# Designing a nanobody against a Flavobacterium histidine kinase

The target is a histidine kinase from Flavobacterium, possibly a single domain of it. Its site is a mostly helical surface of acidic, polar and hydrophobic side chains.

Target sequence: MTNLTIFYTDDDEDDLSFFEDAVESLPEKIQLKTYNGGDKLLVAIYNPPPTPHVVFLDLNMPGKNGFDVLTELRNSEKKDIPVIIFSTSNEPGIIEKCRLLGANLFITKPVLMKDIVKSIEHALRINWKEFVPDTKNFVYKS

Starting nanobody (VHH) sequence: EVQLVESGGGVVQPGGSLRLSCVASRITVSGRRMAWYRQTPGNQRDWLATIHKSGTLMYADSVKGRFTVSRDNAKNTVYLQMNSLRPEDTALYYCRDKTDDYWGQGTLVTVSS

Computed backbone of the complex, before any changes:
């Protein structure tokens, strides 16, 4: 097992596609799985293989939104999967809610490809077994 | 069956230019995610550029500013304009339909002095 697996869920087809391009631009061998809804993400998590090393999760999705997904995951047998919130919604109340619900990291979606790449690179450098979110390290700004 | 046929490869000196073409049949390139990749011997295919469904253009950092992807819907063709070519651009270049995951056969570009 030499490749990292990333799951990314977002209802925006363009955001999914941009993220795919960013992953493909990296030198690392990454297995990327994309899902266009929270329900589809949860089905995939509960039915390995593959098992994600980290999940990128959008907040604003119809039906089961990112808060619903995060809450369900943290109350499940898969509660230890690292989750990065990847969202355009970045108000302080939203960020704090994500932290309290058990997200590991918050990233405001960048608009530039280079910054999407930097965000993924940052996530790949984290040792999730040793990472403990706090008010200083919870938000990543590319 | 779906076919993507690349052409325009050849031998060029460093600093030169080439334009690659990818002609599609049995699919239309309009409204599809179309991309260019390249592969050097012993390595996996590297992503270079995508035209997204919306028309947004994305480029790998290694080629940004030197390569331009475009499409001509009337000719059902995707282009890769390659300028300021370097020896490290030597590779087999592939066109891909990312919407339905079709690949072309590739066209060879050699950049040598």
């Amino acid at each position: 097992m030499t490749n990292l697996t990333i799951f990314y869920t977002d209802d925006d087809e363009d955001d999914l596609s941009f993220f795919e391009d960013a992953v493909e631009s990296l030198p690392e061998k990454i297995q990327l799985k994309t899902y266009n809804g929270g329900d589809k993400l949860l089905v995939a998590i509960y039915n390995p293989p593959p098992t994600p090393h980290v999940v990128f999760l959008d907040l604003n999705m119809p039906g089961k939104n990112g808060f619903d997904v995060l809450t369900e995951l943290r109350n499940s047998e898969k509660k230890d999967i690292p989750v990065i919130i990847f969202s355009t919604s970045n108000e302080p109340g939203i960020i704090e809610k994500c932290r309290l619900l058990g997200a590991n990291l918050f990233i405001t979606k960048p608009v530039l490809m280079k910054d999407i790449v930097k965000s993924i690179e940052h996530a790949l450098r984290i040792n999730w077994k040793e990472f403990v979110p706090d008010t200083k390290n919870f938000v990543y700004k590319s | 069956e779906v076919q993507l046929v690349e052409s325009g490869g050849g031998v060029v000196q460093p600093g030169g230019s080439l334009r690659l073409s990818c002609v599609a049949s049995r699919i239309t390139v309009s409204g599809r995610r179309m991309a260019w990749y390249r592969q050097t011997p012993g390595n996996q295919r590297d992503w270079l550029a995508t035209i997204h469904k919306s028309g947004t253009l994305m480029y790998a950092d290694s080629v940004k500013g030197r390569f331009t992807v475009s499409r001509d819907n009337a000719k059902n063709t995707v282009y890769l304009q390659m300028n300021s070519l370097r020896p490290e651009d030597t590779a087999l270049y592939y066109c891909r339909d990312k919407t339905d995951d079709y690949w072309g056969q590739g066209t060879l570009v050699t950049v040598s002095s």

All structures and binding effects here are computed, not measured. Residues are numbered sequentially along each chain, not by an antibody scheme. Every mutation is made in the binder, and each mutant is compared with the parent, the best design so far.

## 1. K98->H

What does K98->H do in CDR3?

The mutant underperforms in silico. The parent's lysine forms salt bridges with target D21 and E24, whereas the mutant has no reliable pose. Histidine, shorter and mostly neutral, probably cannot replace those bridges.

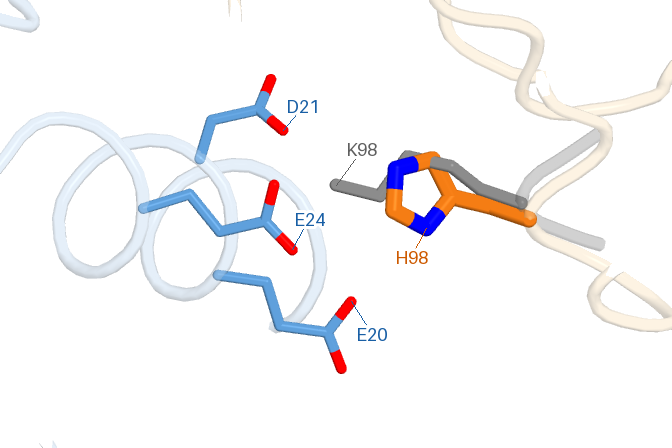
K98->H is shown with the old side chain gray, the new one orange, and target E20, D21 and E24 blue. These views use one predicted model apiece and draw its polar contacts as dashes; the description keeps to bonds found in a majority of the models.

## 2. H52->L

How does H52->L fare in CDR2?

It is computed to be unfavorable. Histidine rests against target S17 and F18 and hydrogen-bonds to D21. Leucine cannot make that bond, which may be why the binder's placement becomes uncertain.

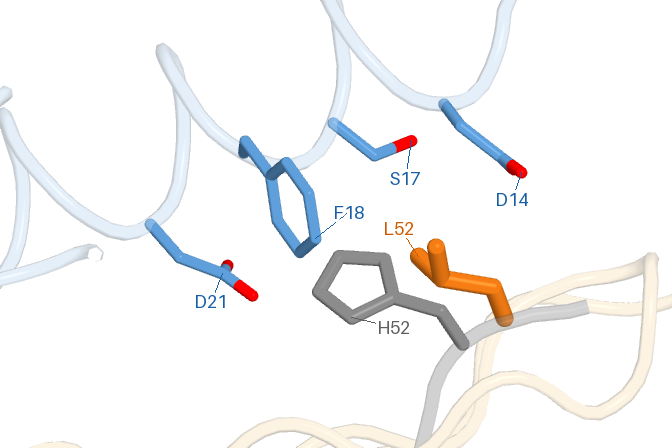
H52->L is shown with target D14, S17, F18 and D21.

## 3. T50->R and S54->Y

What follows from pairing T50->R with S54->Y in CDR2?

The pair underperforms in silico. Binder T50 touches and hydrogen-bonds to target D21, while S54 only grazes target D14. The larger replacements may crowd the interface, but no dependable pose emerges and their effects cannot be separated.

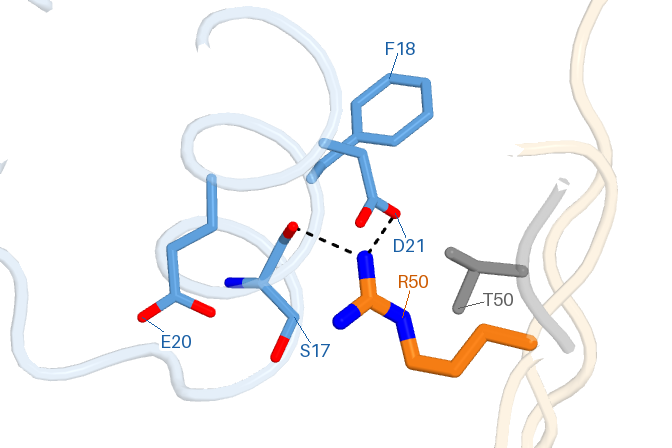
T50->R appears beside target S17, F18, E20 and D21.

## 4. K98->E

What happens when K98->E reverses a CDR3 charge?

The reversal is computed to be unfavorable. An acid replaces the lysine that paired with target D21 and E24, so repulsion is plausible, though the mutant cannot be placed confidently.

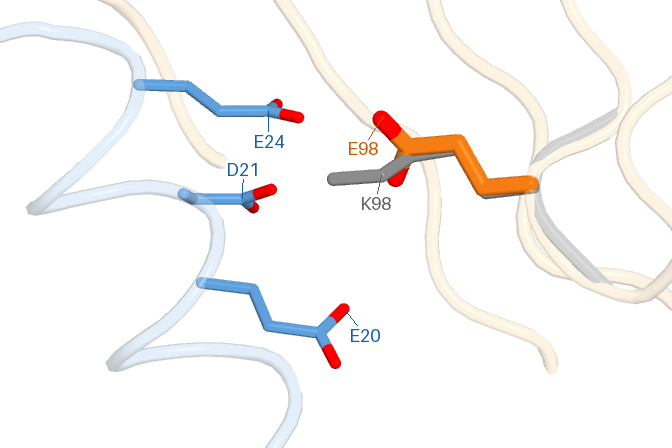
K98->E is laid onto the parent's pose, with target E20, D21 and E24.

## 5. T56->R and R96->N

How do T56->R in CDR2 and R96->N in CDR3 fare together?

This mutant underperforms in silico. It puts a long, charged side chain where threonine met target F18 and removes the arginine that paired with target E24. Either change could matter, and the new contacts are uncertain.

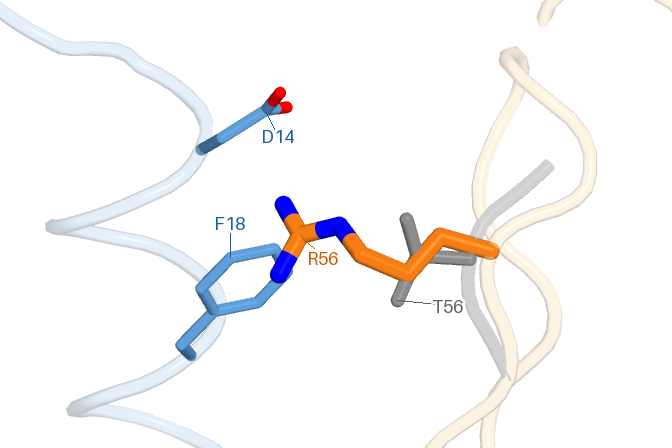
T56->R is overlaid on the parent's pose near target D14 and F18.

## 6. H52->V

Does the small, branched side chain of H52->V suit CDR2?

Valine is computed to be unfavorable and yields no trustworthy pose. It cannot supply histidine's hydrogen bond to target D21 and may fall short of target S17 and F18.

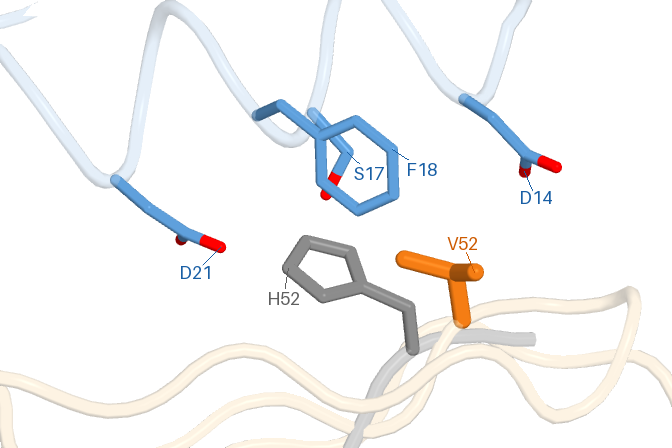
H52->V appears with target D14, S17, F18 and D21.

## 7. H52->N

What about a polar replacement, H52->N?

The mutant underperforms in silico, with its placement unresolved. Asparagine can form hydrogen bonds, so polarity alone seems insufficient. Histidine's ring may both fit against target F18 and position the bond to D21.

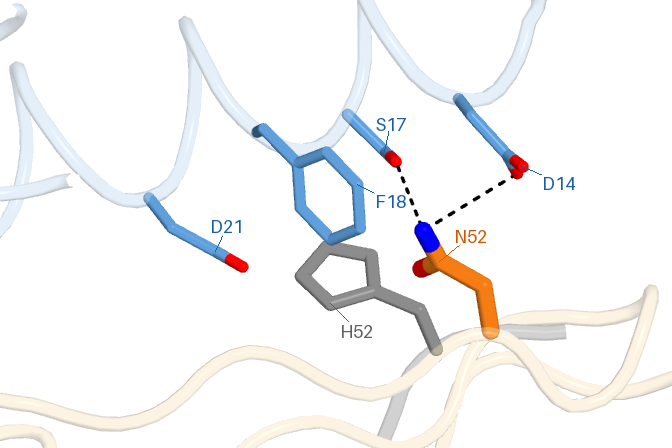
H52->N is drawn alongside target D14, S17, F18 and D21.

## 8. K98->N

How does CDR3 respond to K98->N?

The mutation is computed to be unfavorable, and no clear pose results. A short, neutral amide cannot reproduce lysine's salt bridges to target D21 and E24, suggesting that charge, reach or both matter.

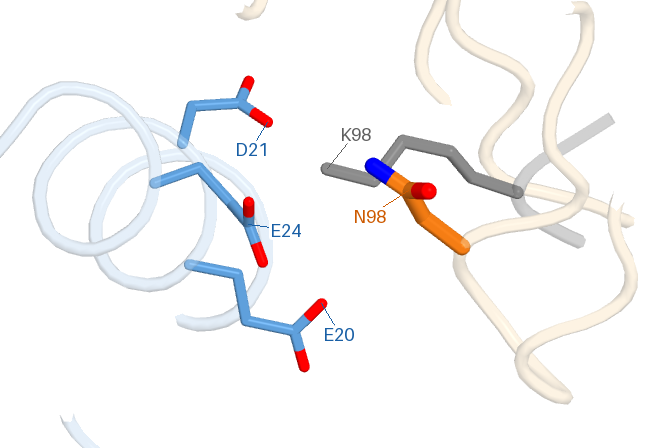
K98->N is shown near target E20, D21 and E24.

## 9. R33->Q and K53->L

What comes of combining R33->Q in CDR1 with K53->L in CDR2?

The mutant outperforms by a wide margin in silico and becomes the parent. Binder R33 had a salt bridge to target E20 and a hydrogen bond to S17. Glutamine still touches S17 but hydrogen-bonds to target D14 and the E13 backbone. Binder position 53 trades its salt bridge with E13 for a bond from its own backbone to D14.

Elsewhere, binder W47, H52 and the S54 backbone gain hydrogen bonds to target D21, S17 and D14, respectively, while binder K98 loses its bridge to target E24. The interface appears to settle differently, and neither mutation can be credited alone.

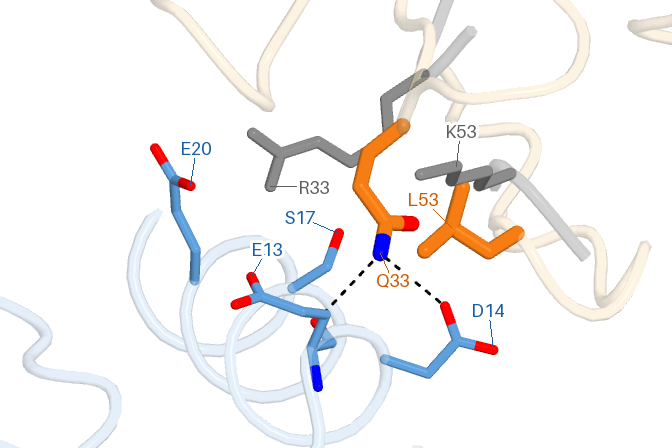
R33->Q and K53->L are shown with target E13, D14, S17 and E20.

## 10. T56->I

Does T56->I in CDR2 make a difference?

It is computed to be about neutral, so the parent keeps threonine. Both side chains lie against target F18, and the added hydrophobicity brings no evident benefit.

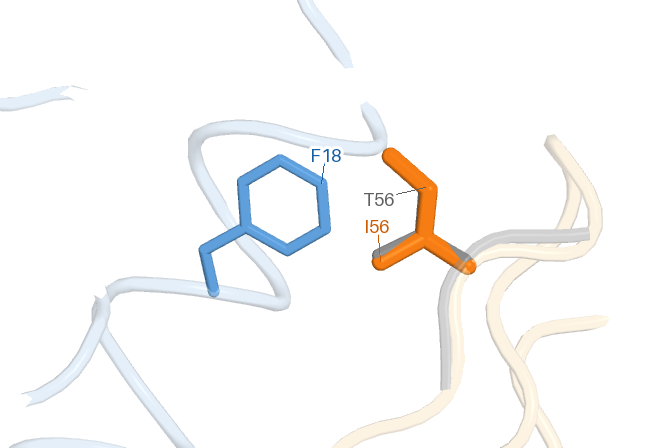
T56->I appears beside target F18.

## 11. Q33->A

What does trimming a CDR1 side chain with Q33->A do?

The mutant roughly matches the parent in silico and is not kept. Alanine loses the hydrogen bonds to target D14 and the E13 backbone and only brushes S17. Those bonds therefore seem dispensable in this parent.

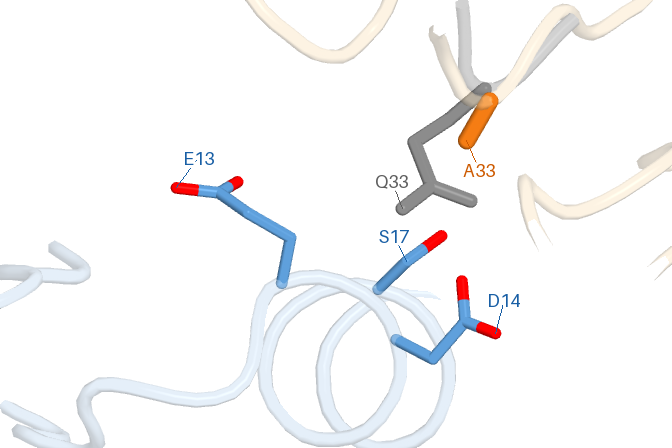
Q33->A is drawn with target E13, D14 and S17.

## 12. L53->R

How does L53->R fare in CDR2?

It is computed to be favorable and is carried forward. Leucine offered a backbone hydrogen bond to target D14, whereas arginine forms salt bridges with both E13 and D14, a likely source of the gain. Binder M58 also picks up contact with target D21, while the binder's S54 backbone loses its bond to D14.

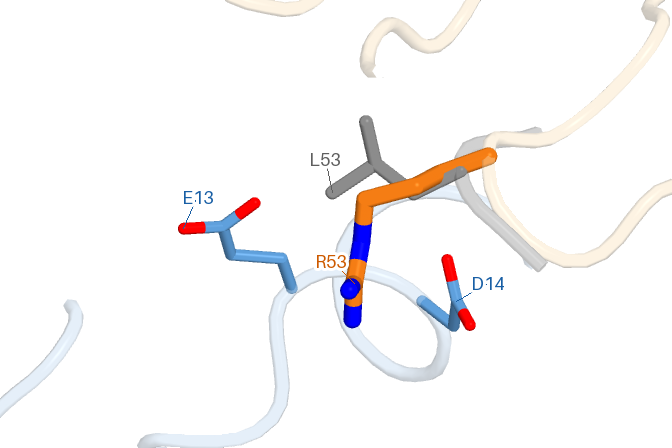
L53->R is shown with target E13 and D14.

## 13. T50->S and K98->S

What is the effect of T50->S in CDR2 together with K98->S in CDR3?

The mutant underperforms severely in silico and cannot be placed reliably. In this parent, K98 forms salt bridges with target E20 and D21 and hydrogen-bonds to the side chain and backbone of S17. Binder T50 touches and bonds to D21. Serine lacks lysine's charge and threonine's methyl group, and either loss could contribute.

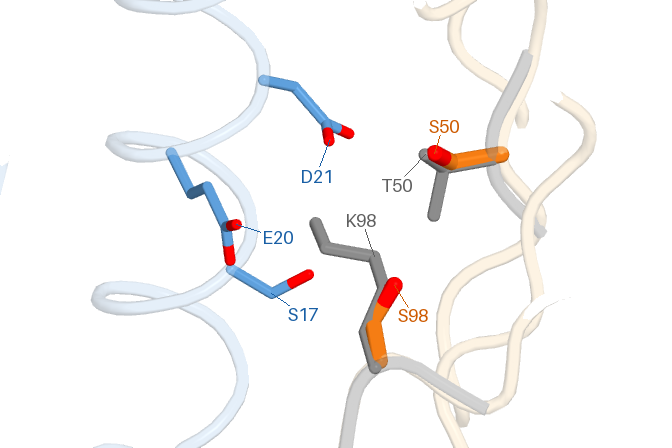
T50->S and K98->S are laid onto the parent's pose, with target S17, E20 and D21.

## 14. T56->I

What does T56->I do now that the parent carries R53?

Here it is computed to be strongly unfavorable. Isoleucine preserves the contact with target F18, but binder T50 no longer nestles against target D21, and binder K98 loses its bridge to target E20. The extra bulk may shift this interface in a way the earlier parent escaped, although the local contact does not explain the difference.

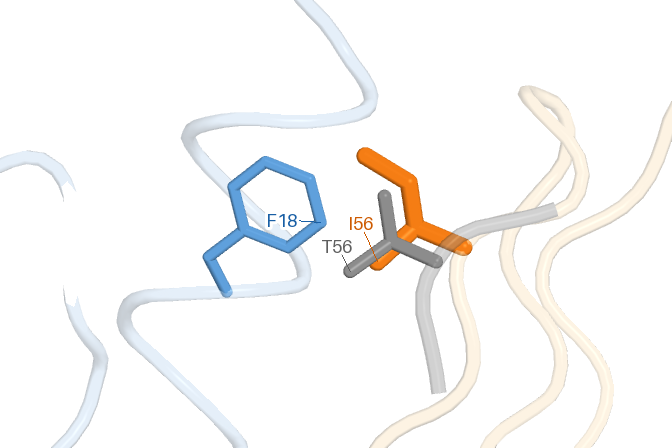
T56->I is drawn next to target F18.

## 15. M58->H

How does M58->H in CDR2 compare with the parent?

The mutant outperforms in silico and becomes the new parent. Histidine keeps methionine's contacts with target F18, D21 and M113 and adds a hydrogen bond to D21. A polar ring probably suits this boundary between hydrophobic and acidic surface.

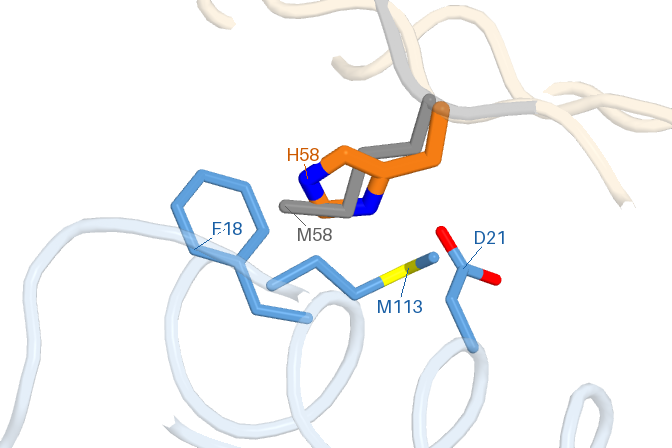
M58->H appears with target F18, D21 and M113.

## 16. Q33->E

What happens when Q33->E turns the CDR1 amide into an acid?

The change is computed to be highly unfavorable. Contact with target S17 remains, but the hydrogen bond to target D14 gives way to two neighboring negative charges. Since alanine was tolerated in an earlier parent, repulsion is a likelier cause than the lost bond.

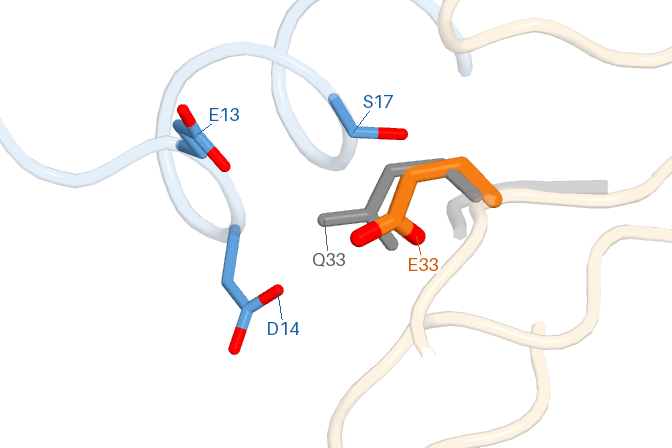
Q33->E is shown beside target E13, D14 and S17.

## 17. K98->V

How does the hydrophobic mutation K98->V fare in CDR3?

It underperforms by a large margin in silico, leaving no credible pose. Valine's side chain can neither pair with target E20 and D21 nor hydrogen-bond to S17 as lysine does, which probably explains the drop.

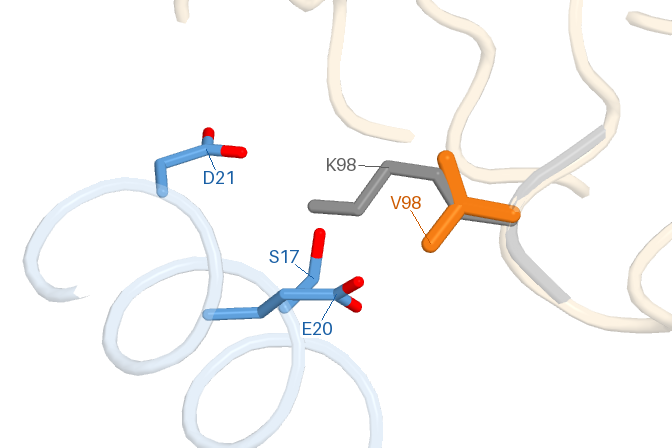
K98->V is overlaid on the parent's pose, with target S17, E20 and D21.

## What this target wants from a binder

The best design carries R33->Q, K53->R (by way of leucine) and M58->H. It far outperforms the starting nanobody in silico, and its interface is predicted with confidence.

Final sequence: EVQLVESGGGVVQPGGSLRLSCVASRITVSGRQMAWYRQTPGNQRDWLATIHRSGTLHYADSVKGRFTVSRDNAKNTVYLQMNSLRPEDTALYYCRDKTDDYWGQGTLVTVSS

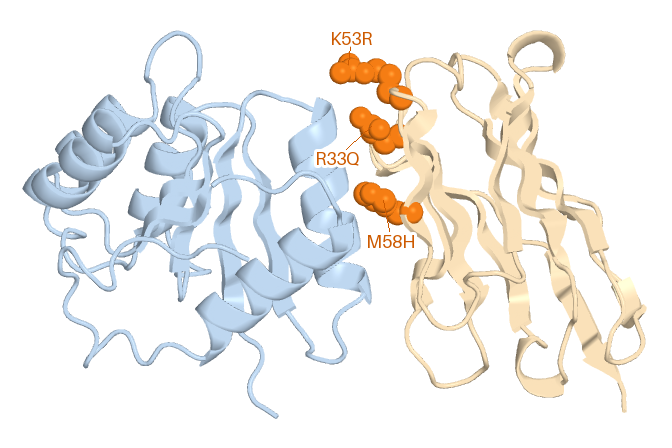
The final complex shows the target in pale blue and the binder in pale orange, with side chains that differ from the start as orange spheres.

The predictions favor well-placed positive charges along the target's acidic helical surface. Binder R53 pairs with target E13 and D14, binder K98 with target E20 and D21, and binder R96 with target E20. Binder position 33 appears to need no charge: glutamine serves, alanine is comparable where tested, and glutamate is strongly disfavored.

Around target F18 and D21, the predictions favor side chains that combine close contact with hydrogen bonding, notably histidines at binder positions 52 and 58. Binder T50 also bonds to D21, and binder T56 rests on F18. In the framework, Y37 bonds to target E24 and W47 covers target D21, E24, S25 and M113, though neither is tested by mutation.

The predictions argue against replacing binder K98 or H52, placing an acid beside target D14, or enlarging binder T56 once R53 is present. A mutation that looks harmless in one parent can be costly in the next.